# Mutating a minibinder against a TrkA family potassium uptake protein

The starting design was an 86-residue minibinder that rested two helices and a short terminal strand against a bacterial TrkA family potassium uptake protein, of which the sequence here may be a single domain. The structures and binding effects described below, however plausible, were computed and not measured.

Target sequence: MGKIVGRELLARRVSFVVIENSPDVLGGIGSQNILWIQGDATQDSVLEEAGVKHARGLIAVLSSDADNLYLVLSARRMNERLMIVARAGTDGSEQKLLRAGADRVVSPYHIGGMRIAHAMLKPAVVDFLELATQSENLELQMEELTVGKESSLANMMLGDCGIRRDHNAIVVAIKRSNGHMEFNPTADTILRPGDTLIVLAQGEQLKRLEALVGNSNRQSVL

Starting binder: SPYDDPETQRIIGEALRRLMRAALASGDLRFGRRVVALADGQRAEHIEALAPIVEGFPPADSRRLRLELIAALHRSADPPPPILAS

Predicted starting complex, target first:
């Protein structure tokens, strides 16, 4: 998990600091442009050296749910504003991690199990999701675009915005400011300030769409 | 800004890496720390590019230089970069 996350951050040119206890894992990253601390992330001194008190985010992907729980508790106590994403290895851990202070929890086994079932029952859906989510497939990208208060798109119908017609993009969903997710919005759907558009398009079209939305607020995944 | 020029940034990055390699070749920790101070305030990519070079120092010196690079990286962005705990 950690190696895959680190590789994705590097591919997107996102800066980060690694805490890793395993000399073998560190040996594998030693030639890369990655700053790291060897240590146990459950230890407060290691977290402080990594900068947790002021960091924008923490990705807690230790191998043990108990260790991730301890890490999340400690990090939240040290930084109340920290964005924390944690891994849950078992069904019983997700709620505990959220209560400990994680902002988001990811369950790799549930994601993998759903993909296996969908591969049997809905093979085209699985193919599409793999295409849309894999960084190695640069033909299509899925991104979040926030409609700013001063955006020319605010209070327009989706069909009038030219997103599909002029930019070859699909608005897959709209996340409203109250957190409600509207999947497959229609042309009559009105865009409002604070909406987050979940858009599927080629990379060049996304750059143009960011400009069109006006105040594009591409939130860091971290 | 003239400092946003890609050629200028390439020159800055290359100069910092050459200086750190010289510090490594001399075995002089104080020289290495001065190179980190020069990298402080530069783009994150230039700070990060020194990471594999400082690993060539003896373990205690390497660790000290790496911690100072991490501190510089934290100052390169507001808010500071995220942490990956794995």
């Amino acid at each position: 998990m950690g190696k895959i996350v680190g590789r994705e951050l590097l591919a997107r040119r996102v800066s980060f600091v690694v805490i890793e206890n395993s000399p073998d894992v560190l040996g594998g990253i030693g030639s890369q442009n990655i700053l790291w601390i060897q240590g146990d992330a459950t230890q407060d001194s290691v977290l402080e050296e990594a900068g947790v008190k002021h960091a924008r985010g923490l990705i807690a992907v230790l191998s043990s749910d108990a260790d991730n729980l301890y890490l999340v508790l400690s990090a939240r106590r040290m930084n109340e504003r920290l964005m924390i994403v944690a891994r849950a290895g078992t069904d019983g851990s997700e709620q505990k991690l959220l209560r400990a202070g994680a902002d988001r929890v990811v369950s790799p086994y549930h994601i993998g199990g759903m993909r296996i079932a969908h591969a049997m029952l809905k093979p085209a859906v699985v193919d599409f999701l793999e295409l849309a989510t894999q960084s190695e497939n640069l033909e299509l990208q899925m991104e979040e675009l926030t409609v700013g208060k001063e955006s020319s798109l605010a209070n327009m119908m989706l069909g009038d915005c030219g997103i599909r017609r002029d930019h070859n993009a699909i608005v897959v969903a709209i996340k409203r400011s109250n957190g409600h997710m509207e999947f497959n919005p229609t042309a009559d759907t009105i865009l409002r300030p604070g909406d987050t558009l979940i858009v599927l398009a080629q990379g060049e079209q996304l750059k143009r769409l960011e400009a069109l939305v006006g105040n594009s607020n591409r939130q860091s995944v971290l | 800004s003239p400092y946003d020029d890609p050629e200028t940034q390439r020159i800055i990055g290359e100069a910092l890496r050459r200086l750190m390699r010289a510090a490594l070749a001399s075995g002089d920790l104080r020289f290495g720390r001065r190179v980190v101070a020069l990298a402080d305030g530069q783009r994150a990519e230039h700070i990060e590019a020194l990471a594999p070079i400082v690993e060539g120092f003896p373990p205690a010196d390497s660790r000290r230089l790496r911690l100072e690079l991490i501190a510089a990286l934290h100052r390169s962005a507001d808010p500071p970069p995220p942490i990956l705990a794995s």

The binder's third and fourth helices covered a largely hydrophobic patch around target L35, W36 and I37. Binder R66 hydrogen-bonded to the backbone of target W36, and binder R63 formed a salt bridge with target E49. A proline-rich loop then led into the strand, binder P82 to A85, which made backbone hydrogen bonds with target V17 and I19 on one side and G57, I59 and V61 on the other.

Each mutant was made from, and compared with, the working design, meaning the best one so far.

## R66F

Binder R66, in the fourth helix, lay against target W36 as well as bonding to its backbone. The likely effect of changing it to phenylalanine was that predicted binding became much weaker, and the mutation was dropped.

F66 touched target L35 and W36, but its ring could not donate the hydrogen bond. Binder A51 also lost touch with target L35, while binder R63 gained a bond to the backbone of target Q38. Hydrophobic contact was apparently a poor substitute for arginine's polar tip.

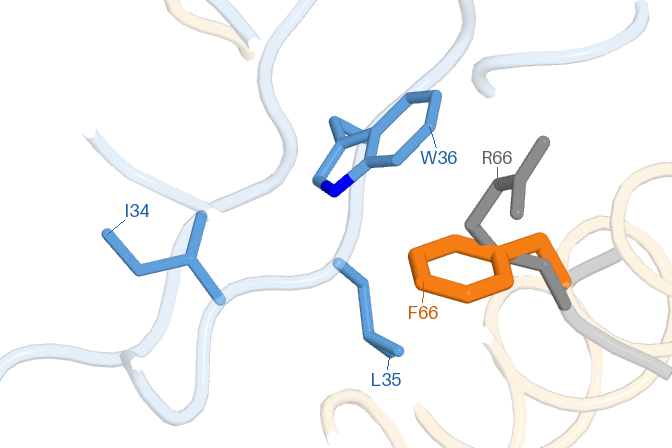
R66F beside target I34, L35 and W36, with the old side chain in gray, the new one in orange and target residues in blue. These views use one predicted model apiece and draw its polar contacts as dashes; the discussion ignores those that don't recur across predictions.

## R63Y and L69Y

Tyrosines replaced two residues of the binder's fourth helix: R63, the partner of target E49, and L69, which rested on target L35. The prediction was that binding would be severely compromised, so neither was kept.

The mutant could not be placed reliably on the target. Tyrosine lacks the charge for a salt bridge, and its ring may have crowded position 69, but the two effects could not be separated.

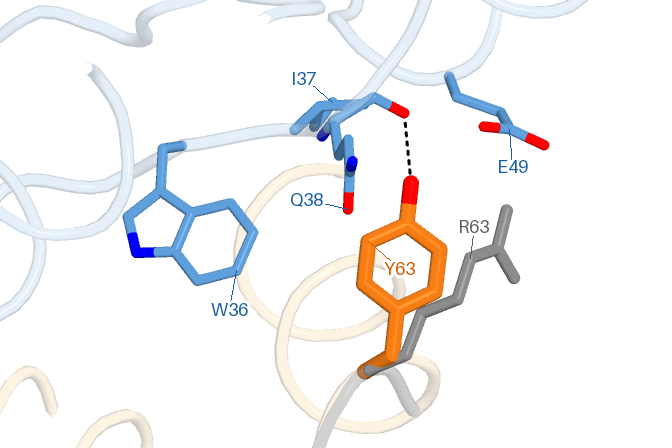
R63Y with target W36, I37, Q38 and E49.

## E55D and P81R

Binder E55, which touched target W36 from the third helix, was shortened to aspartate. P81, in the binder's loop against target S15, became arginine. From what the model said, the pair likely diminished binding, and it was set aside.

Both new residues kept the same partners, so the contacts did not explain the decline. One possibility is that removing a rigid proline loosened the approach to the strand.

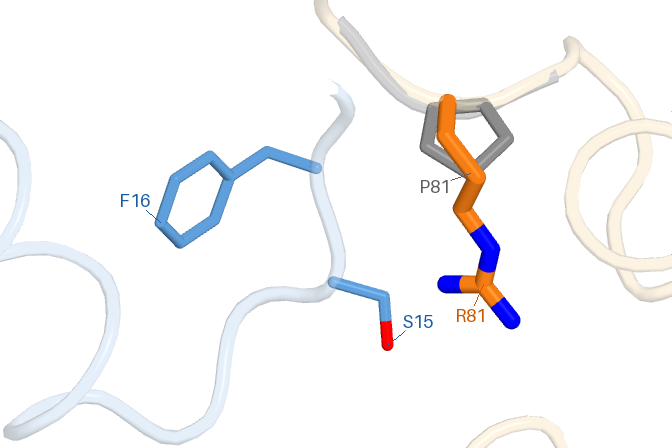
P81R next to target S15 and F16.

## L84S and A85F

In the binder's strand, L84 nestled against target V5, F16 and I59, while A85 made backbone hydrogen bonds with target I59 and V61. The computed verdict on changing them to serine and phenylalanine was greatly worsened binding, and the working design stayed as it was.

S84 kept its backbone bonds but lost contact with target V5 and F16. F85 reached target I19, A41, L58, I59, L62 and L71, yet the backbone bonds at that position disappeared, as did the one from binder S86 to target I19. Binder I83 also lost target L58. The large ring may have pried up the strand, though the missing leucine could have mattered as much.

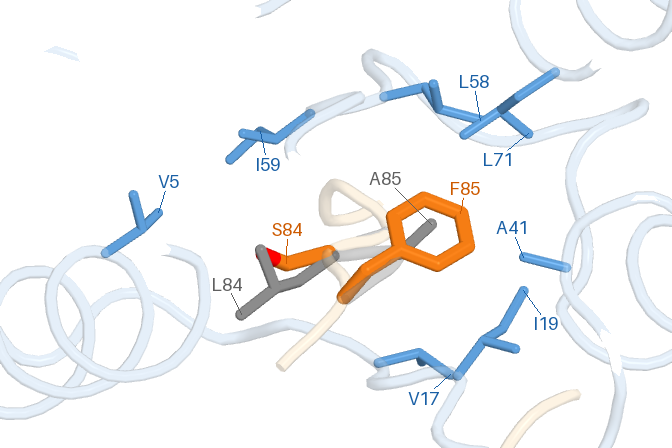
L84S and A85F among target V5, V17, I19, A41, L58, I59 and L71.

## R66Y

This mutant put tyrosine in place of binder R66, the hydrogen-bond donor to the backbone of target W36. It seemed to leave predicted affinity far lower and was discarded.

No dependable bound structure emerged. Tyrosine can donate a hydrogen bond, but its stiff, neutral side chain probably could not reproduce arginine's geometry or charge.

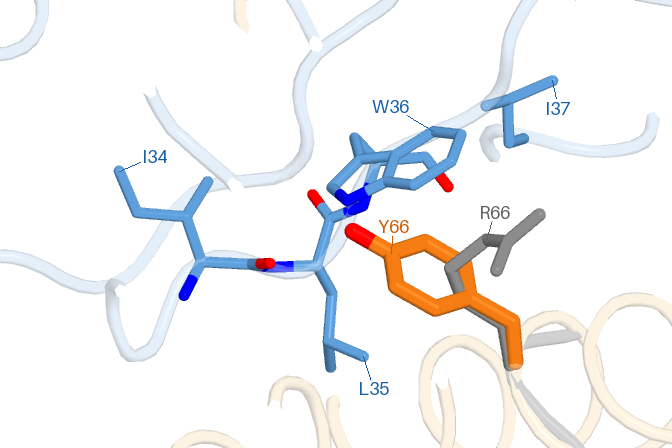
R66Y laid onto the earlier design's pose, near target I34, L35, W36 and I37.

## A44Y and L84N

Binder A44, a third-helix residue that only grazed target S15, became tyrosine, and L84, seated against target V5, F16 and I59, became asparagine. In the calculation, this mutant underperformed the working design by a wide margin and was not kept.

Its position on the target was too uncertain to read contacts from. A polar amide among hydrophobic side chains was a plausible cause, although the tyrosine could also have contributed.

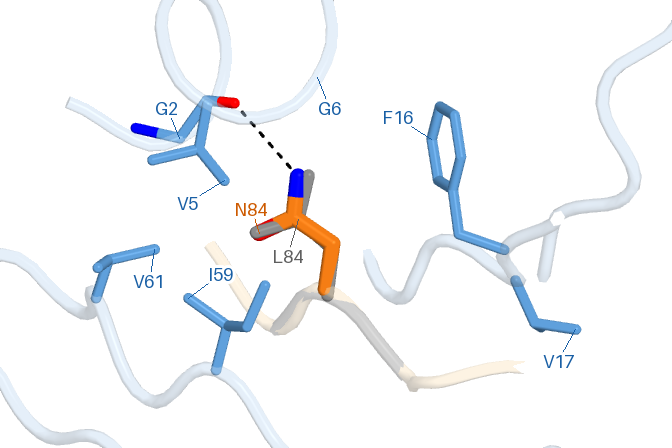
L84N with target residues including V5, F16, V17 and I59.

## L73A

Binder L73 leaned on target L35 from the fourth helix. Trimming it to alanine was predicted to weaken binding, so the leucine stayed.

A73 scarcely reached target L35. That target residue also lost binder A51, though it gained a contact with binder E48. The result suggested that a methyl group was too small to cover this part of the hydrophobic patch.

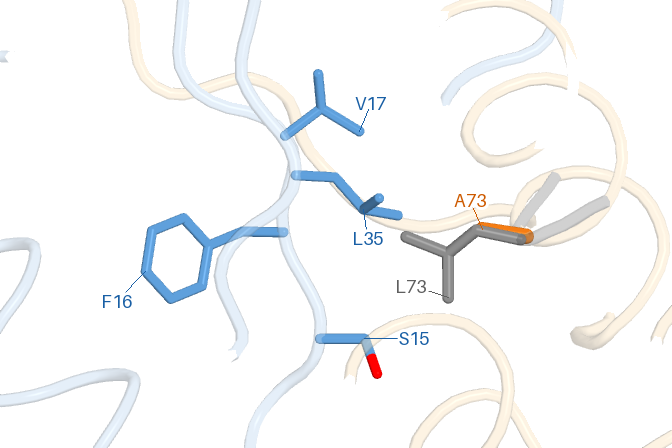
L73A near target S15, F16, V17 and L35.

## I83V

Binder I83 pointed from the strand into a pocket lined by target I19, A50, G51, V52, A55 and L58. With valine there, modelled binding was essentially untouched, and the working design retained isoleucine.

V83 gave up target G51 and A55 but kept the rest of the pocket and the backbone bonds to target G57 and I59. Both amino acids are hydrophobic, beta-branched and at home in strands, which probably explains the tolerance.

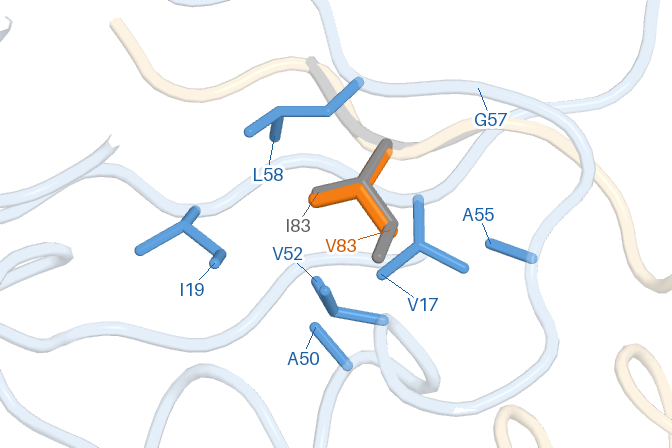
I83V with target residues including I19, A50, V52, A55 and L58.

## I53L

Binder I53, in the third helix, had no lasting contact with the target. According to the model, swapping it for leucine likely had little effect on binding, and the swap was not adopted.

L53 did not engage the target either, consistent with a conservative change outside the interface.

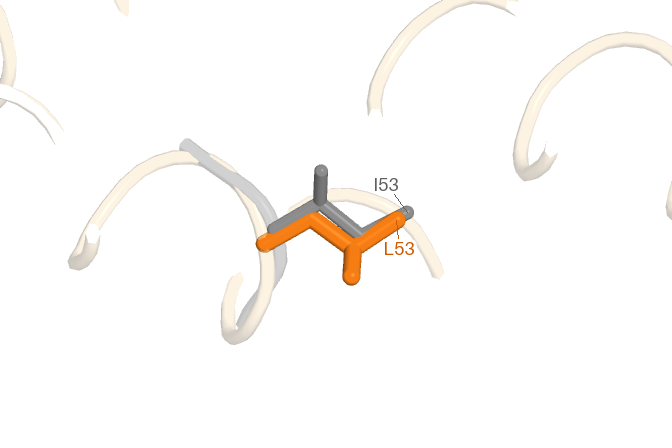
I53L, with no target residue close enough to draw.

## H74Y and S86P

Binder H74, in the fourth helix, touched target G51 and hydrogen-bonded to the backbone of target A50. The binder's terminal S86 bonded to target I19 and E20. The predicted verdict on making them tyrosine and proline was roughly steady binding, and the pair was not carried forward.

Y74 preserved the bond to target A50 and spread over target V17, G51, H54 and A55. P86, with neither a backbone NH nor a hydroxyl, lost serine's bonds and settled against target G2 and V18. Binder P81 also reached target F16, and binder A85 gained a backbone bond with target L62. Gains and losses may have cancelled, or neither mutation may have mattered much.

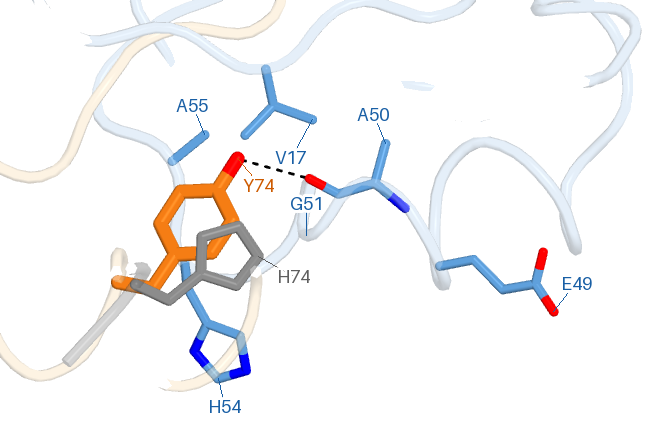
H74Y beside target V17, E49, A50, G51, H54 and A55.

## R66L

Leucine took the place of binder R66, which lay along target W36 and bonded to its backbone. This appeared to leave computed affinity much lower, so arginine remained.

L66 still touched target W36 but made no hydrogen bond. New contacts from binder R63 to target Q38 and from binder P82 to target V14 did not compensate. With phenylalanine, tyrosine and leucine all faring poorly, the position seemed to depend on arginine's combination of reach, charge and hydrogen bonding.

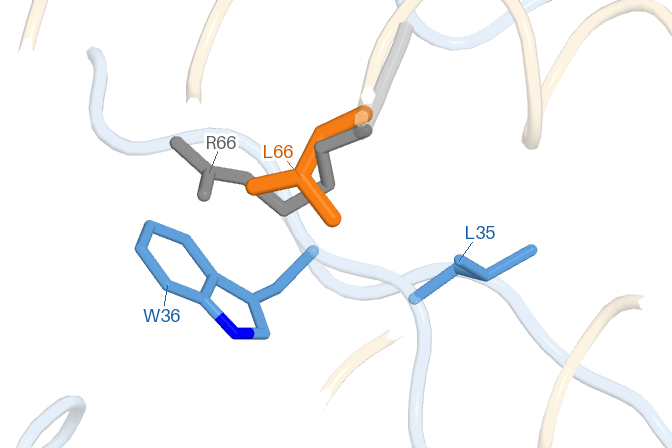
R66L alongside target L35 and W36.

## E55A and L67V

Binder E55, against target W36, became alanine, and binder L67, which met target I37 and E49 from the fourth helix, became valine. The mutant was predicted to outperform the working design and took its place.

The mutated residues actually touched less: binder A55 merely brushed target G30, and V67 kept only target E49. Binder R63 gained a hydrogen bond to the backbone of target Q38, but that bond had also appeared with R66F and R66L, so it was no guarantee of improvement. Removing a carboxylate from beside a tryptophan, or easing crowding at position 67, may have helped. Neither mutation was tested alone.

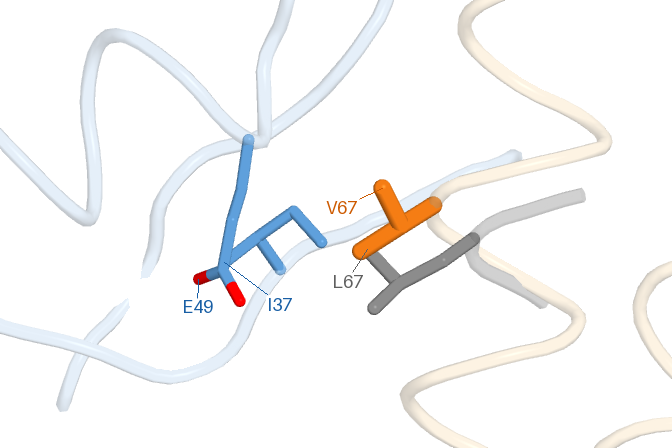
L67V with target I37 and E49.

## R63E and I83R

Binder R63, now bonded to both target Q38 and E49, became glutamate, while binder I83, in the pocket around target I19, V52 and L58, became arginine. Binding was expected to be heavily compromised, and both mutations were rejected.

The model found no trustworthy arrangement for the complex. Either change could have been responsible, since one would set a negative charge beside target E49 and the other would push a long, charged side chain into a hydrophobic pocket.

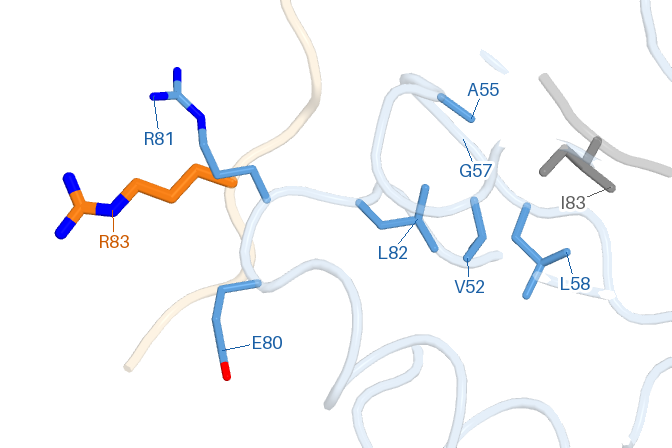
I83R laid onto the earlier design's pose, with target residues including V52, A55, G57 and L58.

## P82I

At the start of the binder's strand, P82 touched target F16 and G57 in the working design and made a backbone bond with target V17. The model indicated that isoleucine here likely enhanced binding, and P82I joined the working design.

I82 lay against target V14, R56 and I59, kept the bond to target V17 and added a backbone bond with target S15. Binder P80 gained a hydrogen bond to target R56, while binder E48 packed less against target S15. Unlike proline, isoleucine has a backbone NH to donate and favors an extended shape, so it probably lengthened the strand pairing while adding hydrophobic contact.

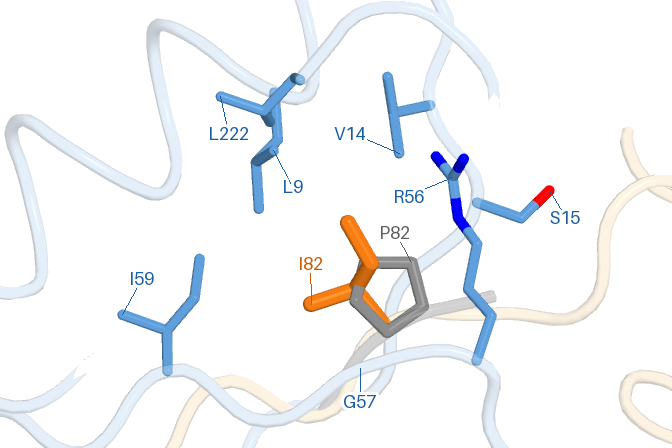
P82I among target L9, V14, S15, R56, G57, I59 and L222.

## Y3D

Binder Y3 sat in a loop near the N terminus and had no consistent partner on the target. Changing it to aspartate seemed to leave predicted affinity about where it was, and tyrosine was retained.

D3 found no stable partner either, which probably explains why so large a chemical change mattered so little.

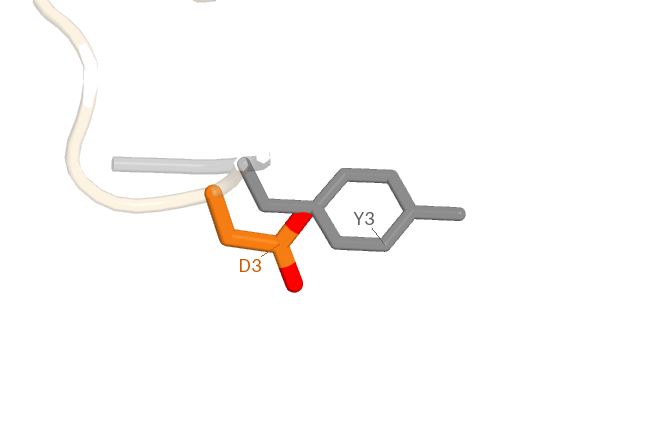
Y3D, with no target residue near enough to be shown.

## The final design: E55A, L67V and P82I

The best design overall carried E55A, L67V and P82I. It was predicted to bind better than the starting design, and its interface was modelled with confidence.

Final binder: SPYDDPETQRIIGEALRRLMRAALASGDLRFGRRVVALADGQRAEHIEALAPIVAGFPPADSRRLRVELIAALHRSADPPPIILAS

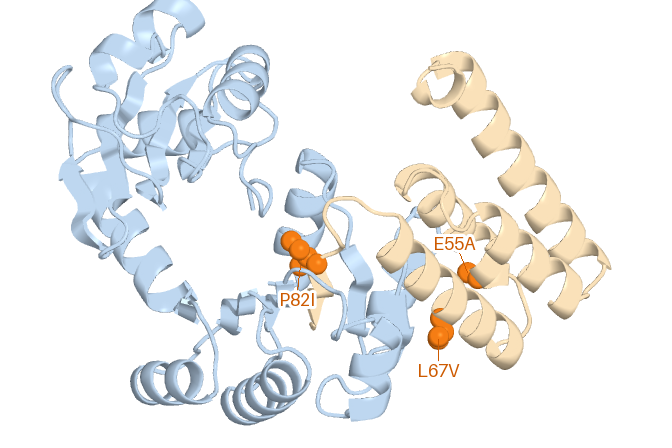
The whole final complex, with the target in pale blue, the binder in pale orange and the side chains changed by E55A, L67V and P82I as orange spheres.

## What this target wants from a binder

The predictions favored a binder strand that paired with both target S15 to I19 and target G57 to V61. Isoleucine suited binder position 82 better than proline, and either isoleucine or valine served in the pocket at 83. Leucine at 84 and a small alanine at 85 remained the preferred combination. Mutants with polar or charged residues at 83 or 84, or a bulky ring at 85, fared much worse, although each carried two mutations.

On the helices, the predictions favored arginine at binder position 66, bonded to the backbone of target W36, and leucine over alanine at 73, against target L35. Keeping binder R63 opposite target E49 also looked advisable, though it was only ever changed in pairs. Alanine at 55 and valine at 67 were favored together, while the changes tried at 3, at 53, and jointly at 74 and 86 made little difference. The main things to avoid, by these predictions, were replacing binder R66, stripping hydrophobic cover from the target, and gaining side-chain contacts at the expense of the strand's backbone hydrogen bonds.